# A minibinder interface with FabZ

The target was 3-hydroxyacyl-[acyl-carrier-protein] dehydratase FabZ from Enterobacterales.

Target sequence: MPISVSEIMEILPHRYPFLLIDGVISEPAELACGKLIAIKNVTTNDTVVFGEFYPPLLLLESLAQAAGILAHYYLSPMEEGQQCYFASIKNARFYDAVKAGDQLHLDIQFRRQRRTIVSFFGIVRIGEKIVCTSEFMCARQ

Starting minibinder: MKKFDIDDPDDAELAKLFMRVMQKIIEYFNLSPGSEVDFSPNMSLEDQGITKEEYKKAWRNLFGFQ

Backbone model:
Amino acid sequence: MPISVSEIMEILPHRYPFLLIDGVISEPAELACGKLIAIKNVTTNDTVVFGEFYPPLLLLESLAQAAGILAHYYLSPMEEGQQCYFASIKNARFYDAVKAGDQLHLDIQFRRQRRTIVSFFGIVRIGEKIVCTSEFMCARQ
Amino acid sequence: MKKFDIDDPDDAELAKLFMRVMQKIIEYFNLSPGSEVDFSPNMSLEDQGITKEEYKKAWRNLFGFQ
């Protein structure tokens, strides 16, 4: 695992039950090209908190957290006092349900940056199956 | 960076707010396989009993980093 959950916990403020990334499997060269693949193993611990089916909205949050990790490694460091928040989520599409036992691959790609707005594209996969896609716009202010 | 802590009463209340907002978004859009939606912090869930202040607070903590 190129980036462990312990390392992710130093980058992201999220903690149980809302830390939705178990690790990053991408190599450093891919991160330098603006691409990241993270994993989330959906377990019965998630179903205790969120219900029998992993909520569609948490697929988007998982992608947003993965994008935050990519931004940490790919973009210039944030200036003191800057925050990054998602200004919008566009064209979120849901193709299939997710349940305990599924391993999610969270595939994030940097798209562009214009001034303080950074955009990403995200895909959630289980094996070869695409479960969710979305565009994200993040503001660094 | 303040890290989320479920044992902190303020964070526990934030978690309850987040879960309520999430449930209302799912119901409002009828999110299921086949759905296509846009989200933003400027949309209103007041018809669902969530104030604009509550929604923005949940949004910043769901889709943001501080």
């Amino acid at each position: 695992m190129p980036i462990s959950v312990s390392e992710i916990m130093e980058i992201l403020p999220h903690r149980y039950p809302f830390l939705l990334i178990d690790g990053v499997i991408s190599e450093p060269a891919e991160l330098a090209c603006g691409k990241l693949i993270a994993i989330k193993n959906v377990t019965t611990n998630d179903t205790v908190v969120f219900g029998e089916f992993y909520p569609p909205l948490l697929l988007l949050e998982s992608l947003a957290q993965a994008a935050g990790i990519l931004a940490h490694y790919y973009l210039s460091p944030m200036e003191e006092g800057q925050q990054c928040y998602f200004a919008s989520i566009k064209n979120a599409r849901f193709y299939d349900a997710v349940k305990a036992g599924d391993q999610l691959h969270l595939d994030i790609q940097f798209r562009r940056q214009r001034r303080t707005i950074v955009s990403f594209f995200g895909i959630v996969r289980i094996g070869e199956k695409i479960v969710c896609t979305s565009e994200f716009m993040c503001a660094r202010q | 960076m303040k890290k989320f802590d479920i044992d902190d009463p303020d964070d526990a209340e934030l978690a309850k707010l987040f879960m309520r907002v999430m449930q209302k978004i799912i119901e409002y859009f009828n999110l299921s396989p086949g759905s296509e939606v846009d989200f933003s912090p400027n949309m209103s869930l007041e018809d669902q009993g969530i104030t604009k202040e509550e929604y923005k607070k949940a949004w910043r903590n769901l889709f943001g980093f501080q």

All structures and effects on binding described here were predicted by a model, and none was measured in a laboratory.

## The first helix and the N-terminal loop

The first candidate changed M to Y at position 19, in the binder's first helix, where the methionine lay against target F18 and F50. Predicted affinity was about the same, and the starting design remained the template for further edits. The tyrosine kept both contacts and also reached target V49, suggesting room for a ring but little reward for one.

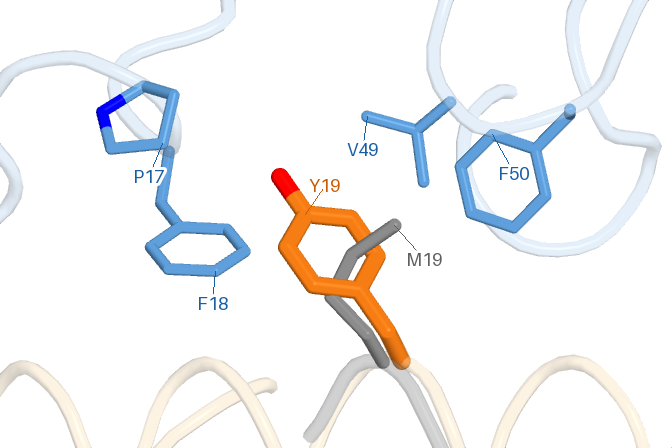
M to Y at binder position 19, with the old side chain gray, the new one orange, and target P17, F18, V49 and F50 blue. In every panel, a dashed line is a polar contact in that particular model; the description keeps to bonds found in a majority of the models.

The next candidate combined K to S at position 2, K to A at position 3 and I to F at position 25. Binder K2 had grazed target P13, K3 had formed a salt bridge with target E10 while lying against the like-charged R15, and I25 had rested on target L57. Predicted affinity fell sharply, and the edits were dropped. The model could not place this binder with confidence. A lost salt bridge or crowding by the new ring could have been responsible, but neither was tested alone.

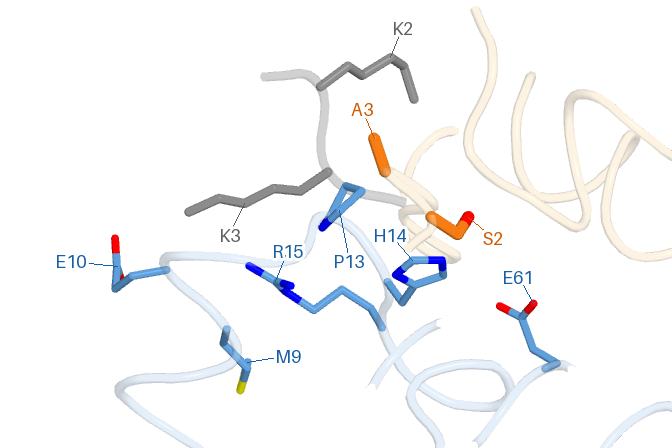
K to S at position 2 and K to A at position 3, laid onto the template's pose near target E10, P13 and R15.

M to Y at position 19 was then joined by M to I at position 22 and S to G at position 32. Binder M19 had touched target F18 and F50, M22 had covered target P55, L57 and L58, and S32 had brushed target F94. The modelled interface improved, and this candidate became the template. Y19 again added target V49, I22 met target F50 and L57, and G32 lay just within reach of target P56 and F94. Binder I26 also gained target P55 and P56. The helix may have settled better on this hydrophobic patch, though no single edit could be credited.

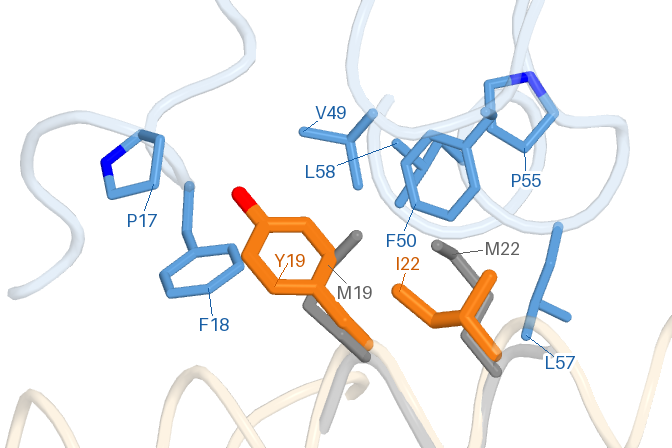
M to I at position 22 and M to Y at position 19, with target F18, V49, F50, P55, L57 and L58.

At the N-terminus, M to V at position 1 replaced a side chain that leaned on target P13. The modelled interaction was essentially unchanged, so the template kept M1. Valine scarcely reached the proline, while binder K3 gained contact with it, perhaps compensating. Farther away, binder F63 lost a backbone hydrogen bond to target F86.

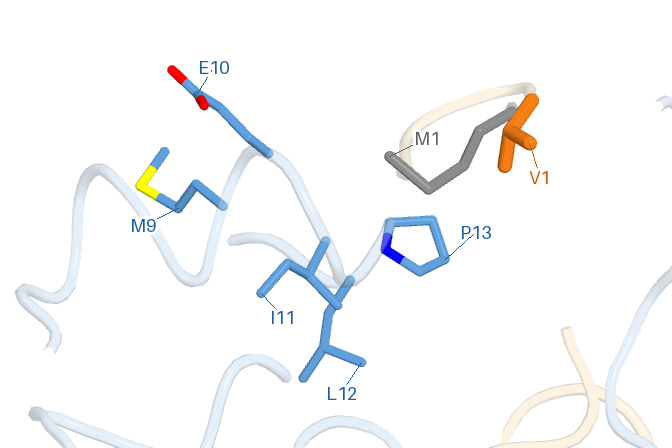
M to V at position 1, beside target M9 through P13.

## The strand and its flanking helices

F to L at position 39 altered a strand residue that touched target L57, L60 and I89 and paired with the backbone of I89. This edit was predicted to strengthen binding and was carried forward. Leucine retained only the contact and hydrogen bond with I89. Elsewhere, binder I22 gained target L58 and binder F65 gained target P13, while binder F63 lost target L60. The smaller side chain may have let the rest of the binder seat more comfortably.

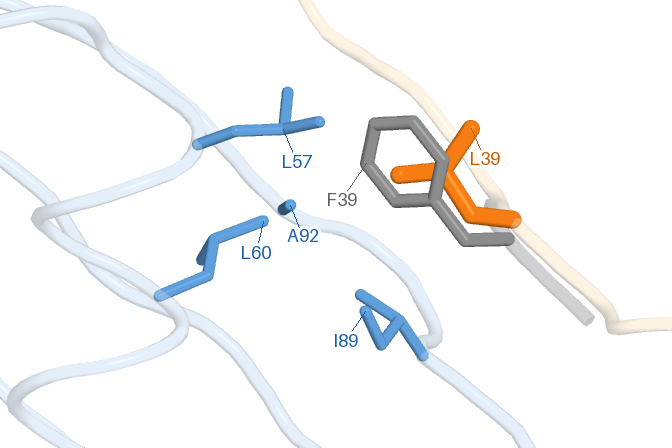
F to L at position 39, with target L57, L60, I89 and A92.

In the first helix, Q to S at position 23 shortened a residue that only skimmed target F50. Predicted affinity held steady, and the template stayed as it was. Serine made the same glancing contact, consistent with a position at the margin of the interface.

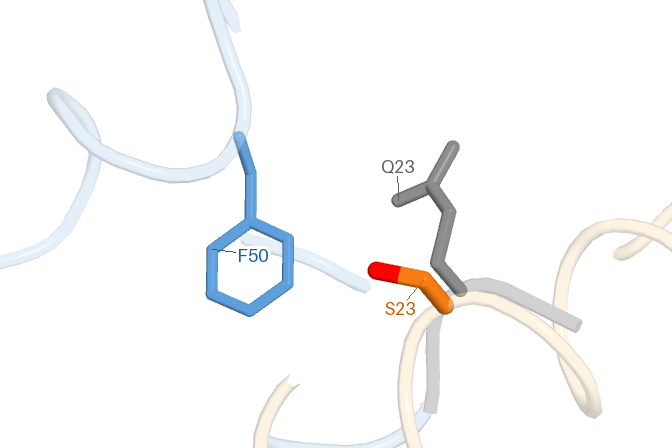
Q to S at position 23, next to target F50.

Back on the strand, a candidate changed D to Y at position 38. The aspartate had lain against target K90 and hydrogen-bonded to the backbone of target N91. The modelled interaction became much weaker, and D38 was retained. Tyrosine found no stable partner and the binder shifted on the target, with binder M1 losing target L12 and binder L62 losing target E61. A small, negatively charged hydrogen-bond acceptor probably suited this spot beside a lysine better than a bulky ring did.

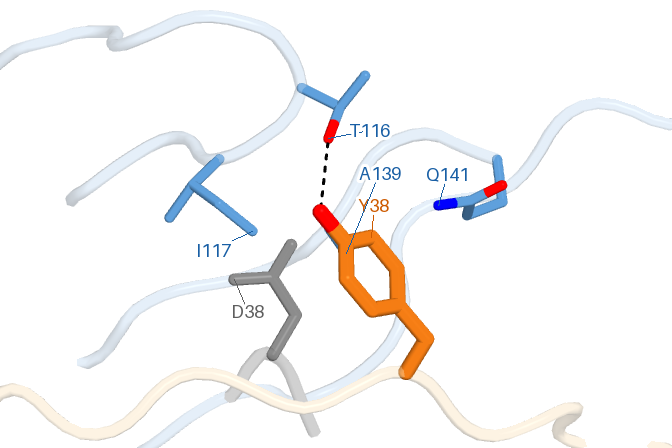
D to Y at position 38, with the template laid onto the new pose near target T116, I117, A139 and Q141.

In the second helix, F to D at position 63 replaced a residue that contacted target E61, F86 and I89 and shared a backbone hydrogen bond with F86. Predicted affinity was lower, so the edit was set aside. D63 instead touched target Y85 and made a backbone hydrogen bond to target H14, while binder L62 picked up target F86. These contacts apparently did not repay the loss of the ring, and a negative charge near target E61 may have added a penalty.

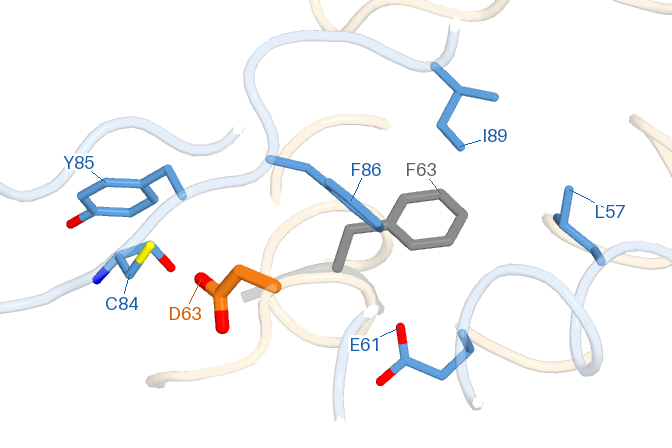
F to D at position 63, among target E61, Y85, F86 and I89.

V to N at position 37 changed a strand residue whose backbone paired with target A92. The modelled interface deteriorated severely, and the template kept V37. Asparagine made the same hydrogen bond, so the contacts did not explain the result. One possibility was that the strand depended on valine, which is hydrophobic and favors an extended backbone far more than asparagine does.

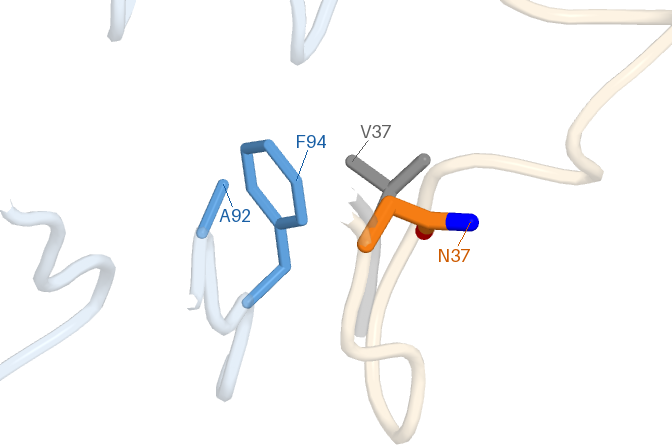
V to N at position 37, with target A92 and F94.

## The loops and neighboring helical contacts

The edit F to R at position 4 fell in the N-terminal loop, where the phenylalanine rested on target F18 and formed a backbone hydrogen bond with target P13. It was predicted to weaken binding and was not kept. Arginine had neither interaction and only brushed target P13, H14 and R15, while binder M1 lost target L12. The ring had probably anchored the loop, a role ill suited to a positive charge near target R15.

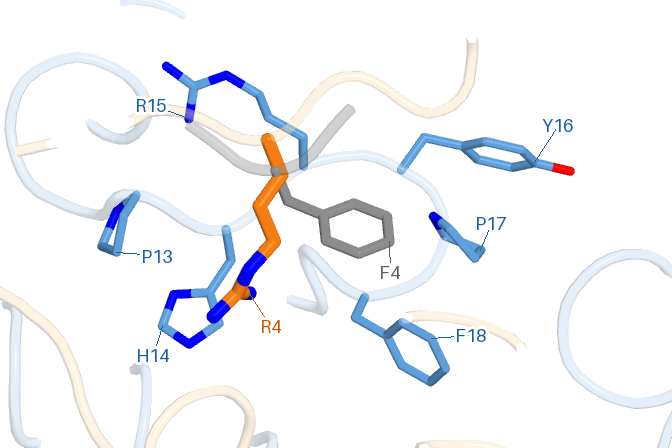
F to R at position 4, along target P13 through F18.

Another candidate carried L to K at position 31, L to V at position 62 and F to L at position 65. Binder L31 had contacted target P56 and F94, and L62 had touched target E61. F65 had nestled among target L12, P13, H14 and C84, pairing with the backbone of C84. Predicted affinity was far lower, and the template stood. No reliable bound arrangement emerged, so the new contacts were unknown. Charging one hydrophobic residue while shrinking two others may have removed too much support, but their separate costs were unresolved.

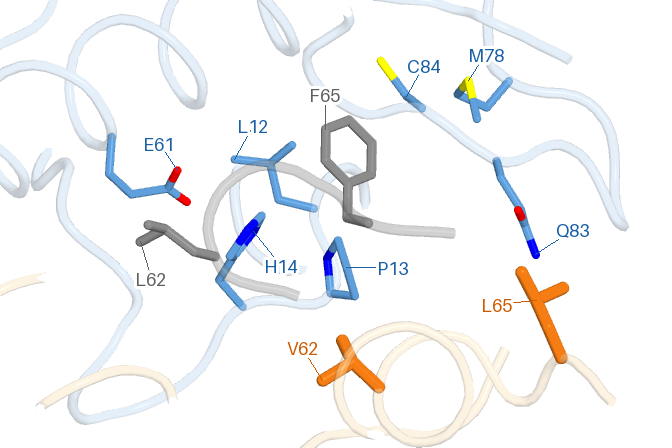
F to L at position 65 and L to V at position 62, laid onto the template's pose near target L12, P13, H14, E61 and C84.

I to M at position 22 restored the starting residue where isoleucine touched target F50, L57 and L58. There was no appreciable change in predicted affinity, and I22 stayed. Methionine kept those partners and added target P55, while binder Y19 lost target V49 and binder F63 lost its backbone bond to target F86. Either hydrophobic residue seemed adequate, which cautioned against crediting the earlier combined gain to I22 alone.

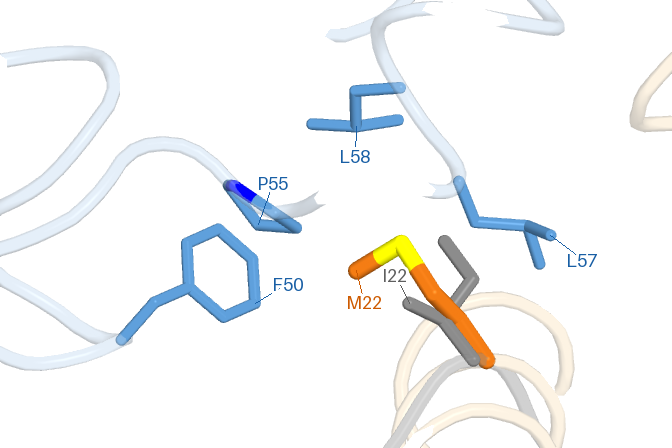
I to M at position 22, with target F50, P55, L57 and L58.

In the second helix, R to F at position 60 exchanged a residue that hydrogen-bonded to target Q83. The modelled interaction was about as strong as before, and the edit was not adopted. The ring lay against target Y85 instead, apparently an even trade of a polar contact for an aromatic one.

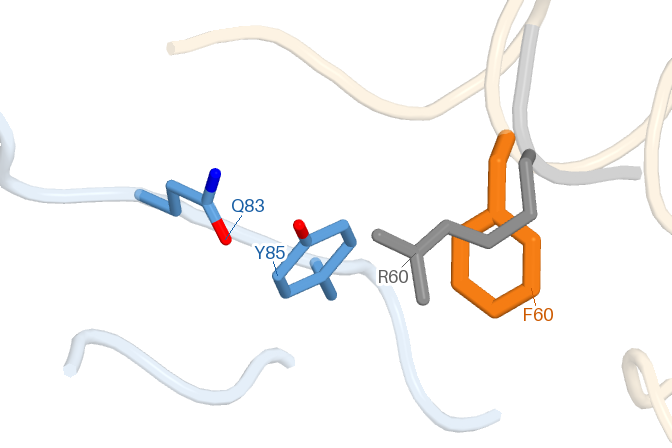
R to F at position 60, near target Q83 and Y85.

Just before the strand, P to F at position 33 replaced a proline that sat against target D96 and A97. Predicted affinity fell, leaving P33 in place. Phenylalanine touched the same residues, so the contacts offered no explanation. Proline's restricted backbone may have helped to shape the approach to the strand.

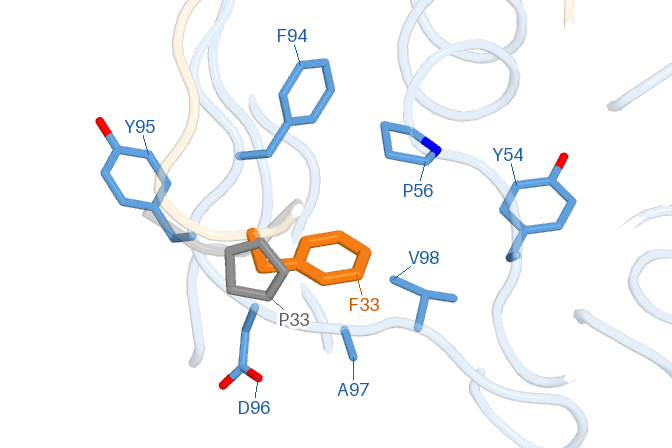
P to F at position 33, with target F94, Y95, D96 and A97.

The next candidate made three edits: F to K at position 18, L to M at position 39 and F to S at position 65. Binder F18 had touched the target's own F18, and L39 had contacted and paired with target I89. F65 had lain among target L12, P13, H14 and C84. The modelled interface deteriorated, and none of the edits was kept.

K18 still reached target F18, and M39 held target I89 while adding L57. S65 preserved the backbone pairing with target C84 and made a further hydrogen bond there, but the ring's packing was gone. Binder M1 also lost target L12, and binder F63 lost target E61. Removal of the F65 ring was a plausible cause, although it was not isolated.

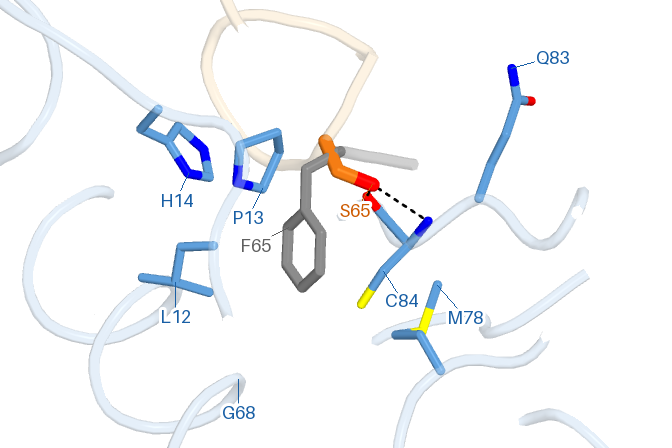
F to S at position 65, among target L12, P13, H14 and C84.

## Around target F18, Y85 and F94

Y to W at position 19 enlarged a ring that contacted target F18, V49 and F50. Predicted affinity remained similar, and the template kept Y19. Tryptophan exchanged target V49 for L58. Binder I26, P41 and F63 gained target L57, A87 and L60, respectively, while binder I22 lost target L58 and binder F65 lost target P13. As with the earlier methionine and tyrosine, the site appeared to accept a large, mostly nonpolar side chain without a clear preference.

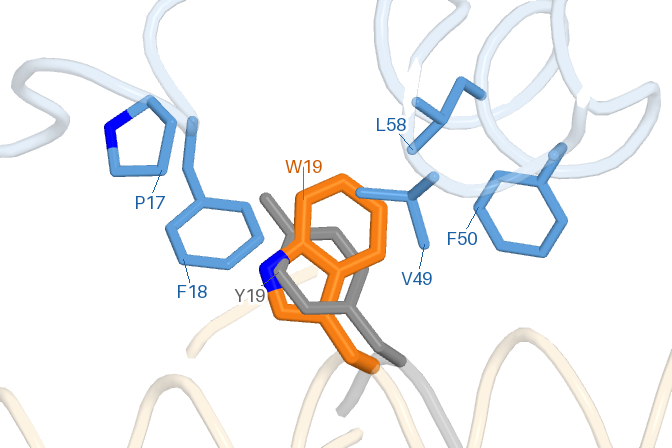
Y to W at position 19, with target F18, V49, F50 and L58.

In the C-terminal loop, G to D at position 64 added a side chain where glycine lightly touched target H14, C84 and Y85. The modelled interface neither improved nor deteriorated appreciably, so G64 remained. Aspartate lay against Y85 and hydrogen-bonded to the backbone of target F86, but binder F63 lost its own bond to that backbone. The gain and loss may have cancelled.

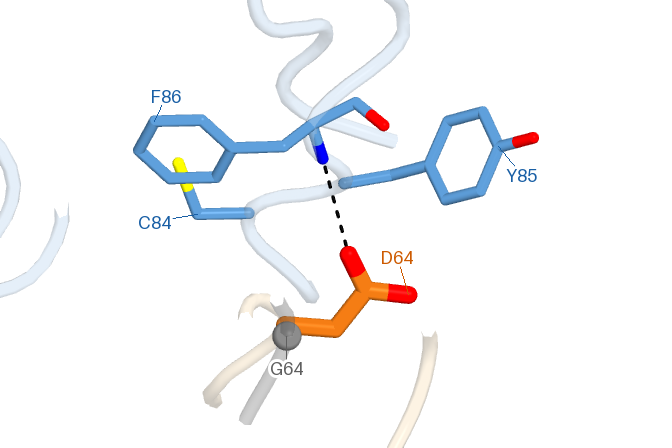
G to D at position 64, beside target C84, Y85 and F86.

F to V at position 18 came together with L to I at position 31 and S to A at position 35. Binder F18 had rested on target F18, L31 had touched target P56 and F94, and S35 had paired with the backbone of target F94. The modelled interaction got weaker, and the template was unchanged. All three new residues kept those partners. Binder F4 gained target P17, binder I26 gained target L57, binder P33 traded target A97 for Y95, and binder M1 lost target L12. These shifts gave no clear explanation, and no one edit could be blamed.

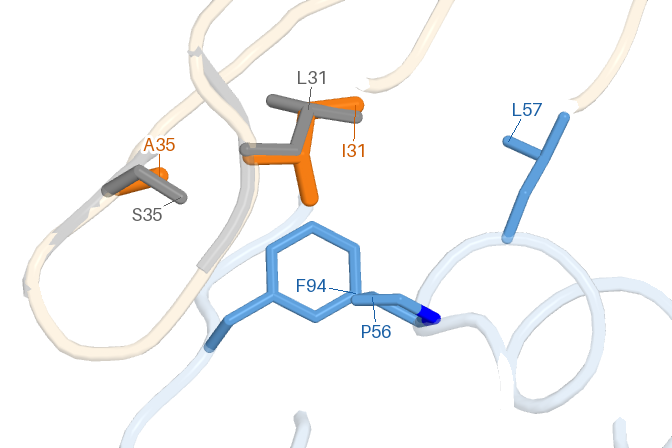
L to I at position 31 and S to A at position 35, with target P56, L57 and F94.

F to T at position 18 was a single edit of the binder ring that rested on target F18. Predicted affinity rose, and the candidate became the template. Threonine still touched target F18, which now also met binder N61 and L62. Binder Y19 gained target P17, while binder I22 lost target L58. Removing the ring may have given the second helix access to target F18. Whether size alone mattered was unclear, since lysine and the similarly sized valine had appeared only alongside other edits, in candidates with lower predicted affinity.

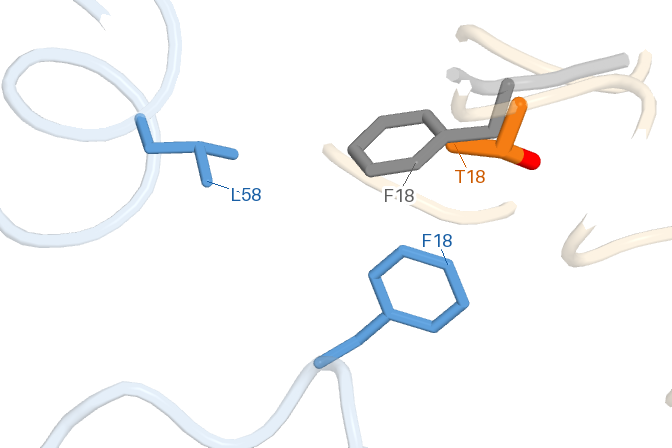
F to T at binder position 18, with target F18 and L58.

## The whole interface

The T18 candidate was the best overall, with much higher predicted affinity than the starting design and a confidently modelled interface. It carried F to T at position 18, M to Y at position 19, M to I at position 22, S to G at position 32 and F to L at position 39.

Final sequence: MKKFDIDDPDDAELAKLTYRVIQKIIEYFNLGPGSEVDLSPNMSLEDQGITKEEYKKAWRNLFGFQ

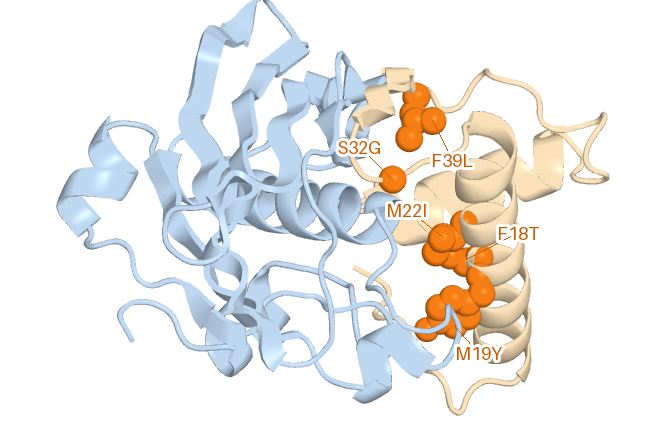
The final complex, with the target pale blue, the binder pale orange and side chains that differ from the start as orange spheres.

The predictions favored a binder strand at positions 34 to 39 paired with the backbone of target I89, A92 and F94, with binder E36 forming a salt bridge to target R93. Along this part of the binder they preferred proline at 33, valine at 37, aspartate at 38, and leucine over phenylalanine at 39. Asparagine at 37 and tyrosine at 38 were the single edits most worth avoiding.

Against target F18, F50 and P55 to L58, the predictions favored a largely hydrophobic helix face, with threonine over phenylalanine at binder position 18. Methionine, tyrosine or tryptophan served at 19, and isoleucine or methionine at 22. They also favored aromatic rings over the charged residues tried at binder positions 4 and 63. Support for keeping binder K3, I25, L31, L62 and F65 came only from combined edits, while positions 1, 23, 60 and 64 each tolerated the one replacement tried. Overall, the predictions favored preserving the strand pairing and keeping charge out of the aromatic anchor positions, with less bulk at 18 and 39.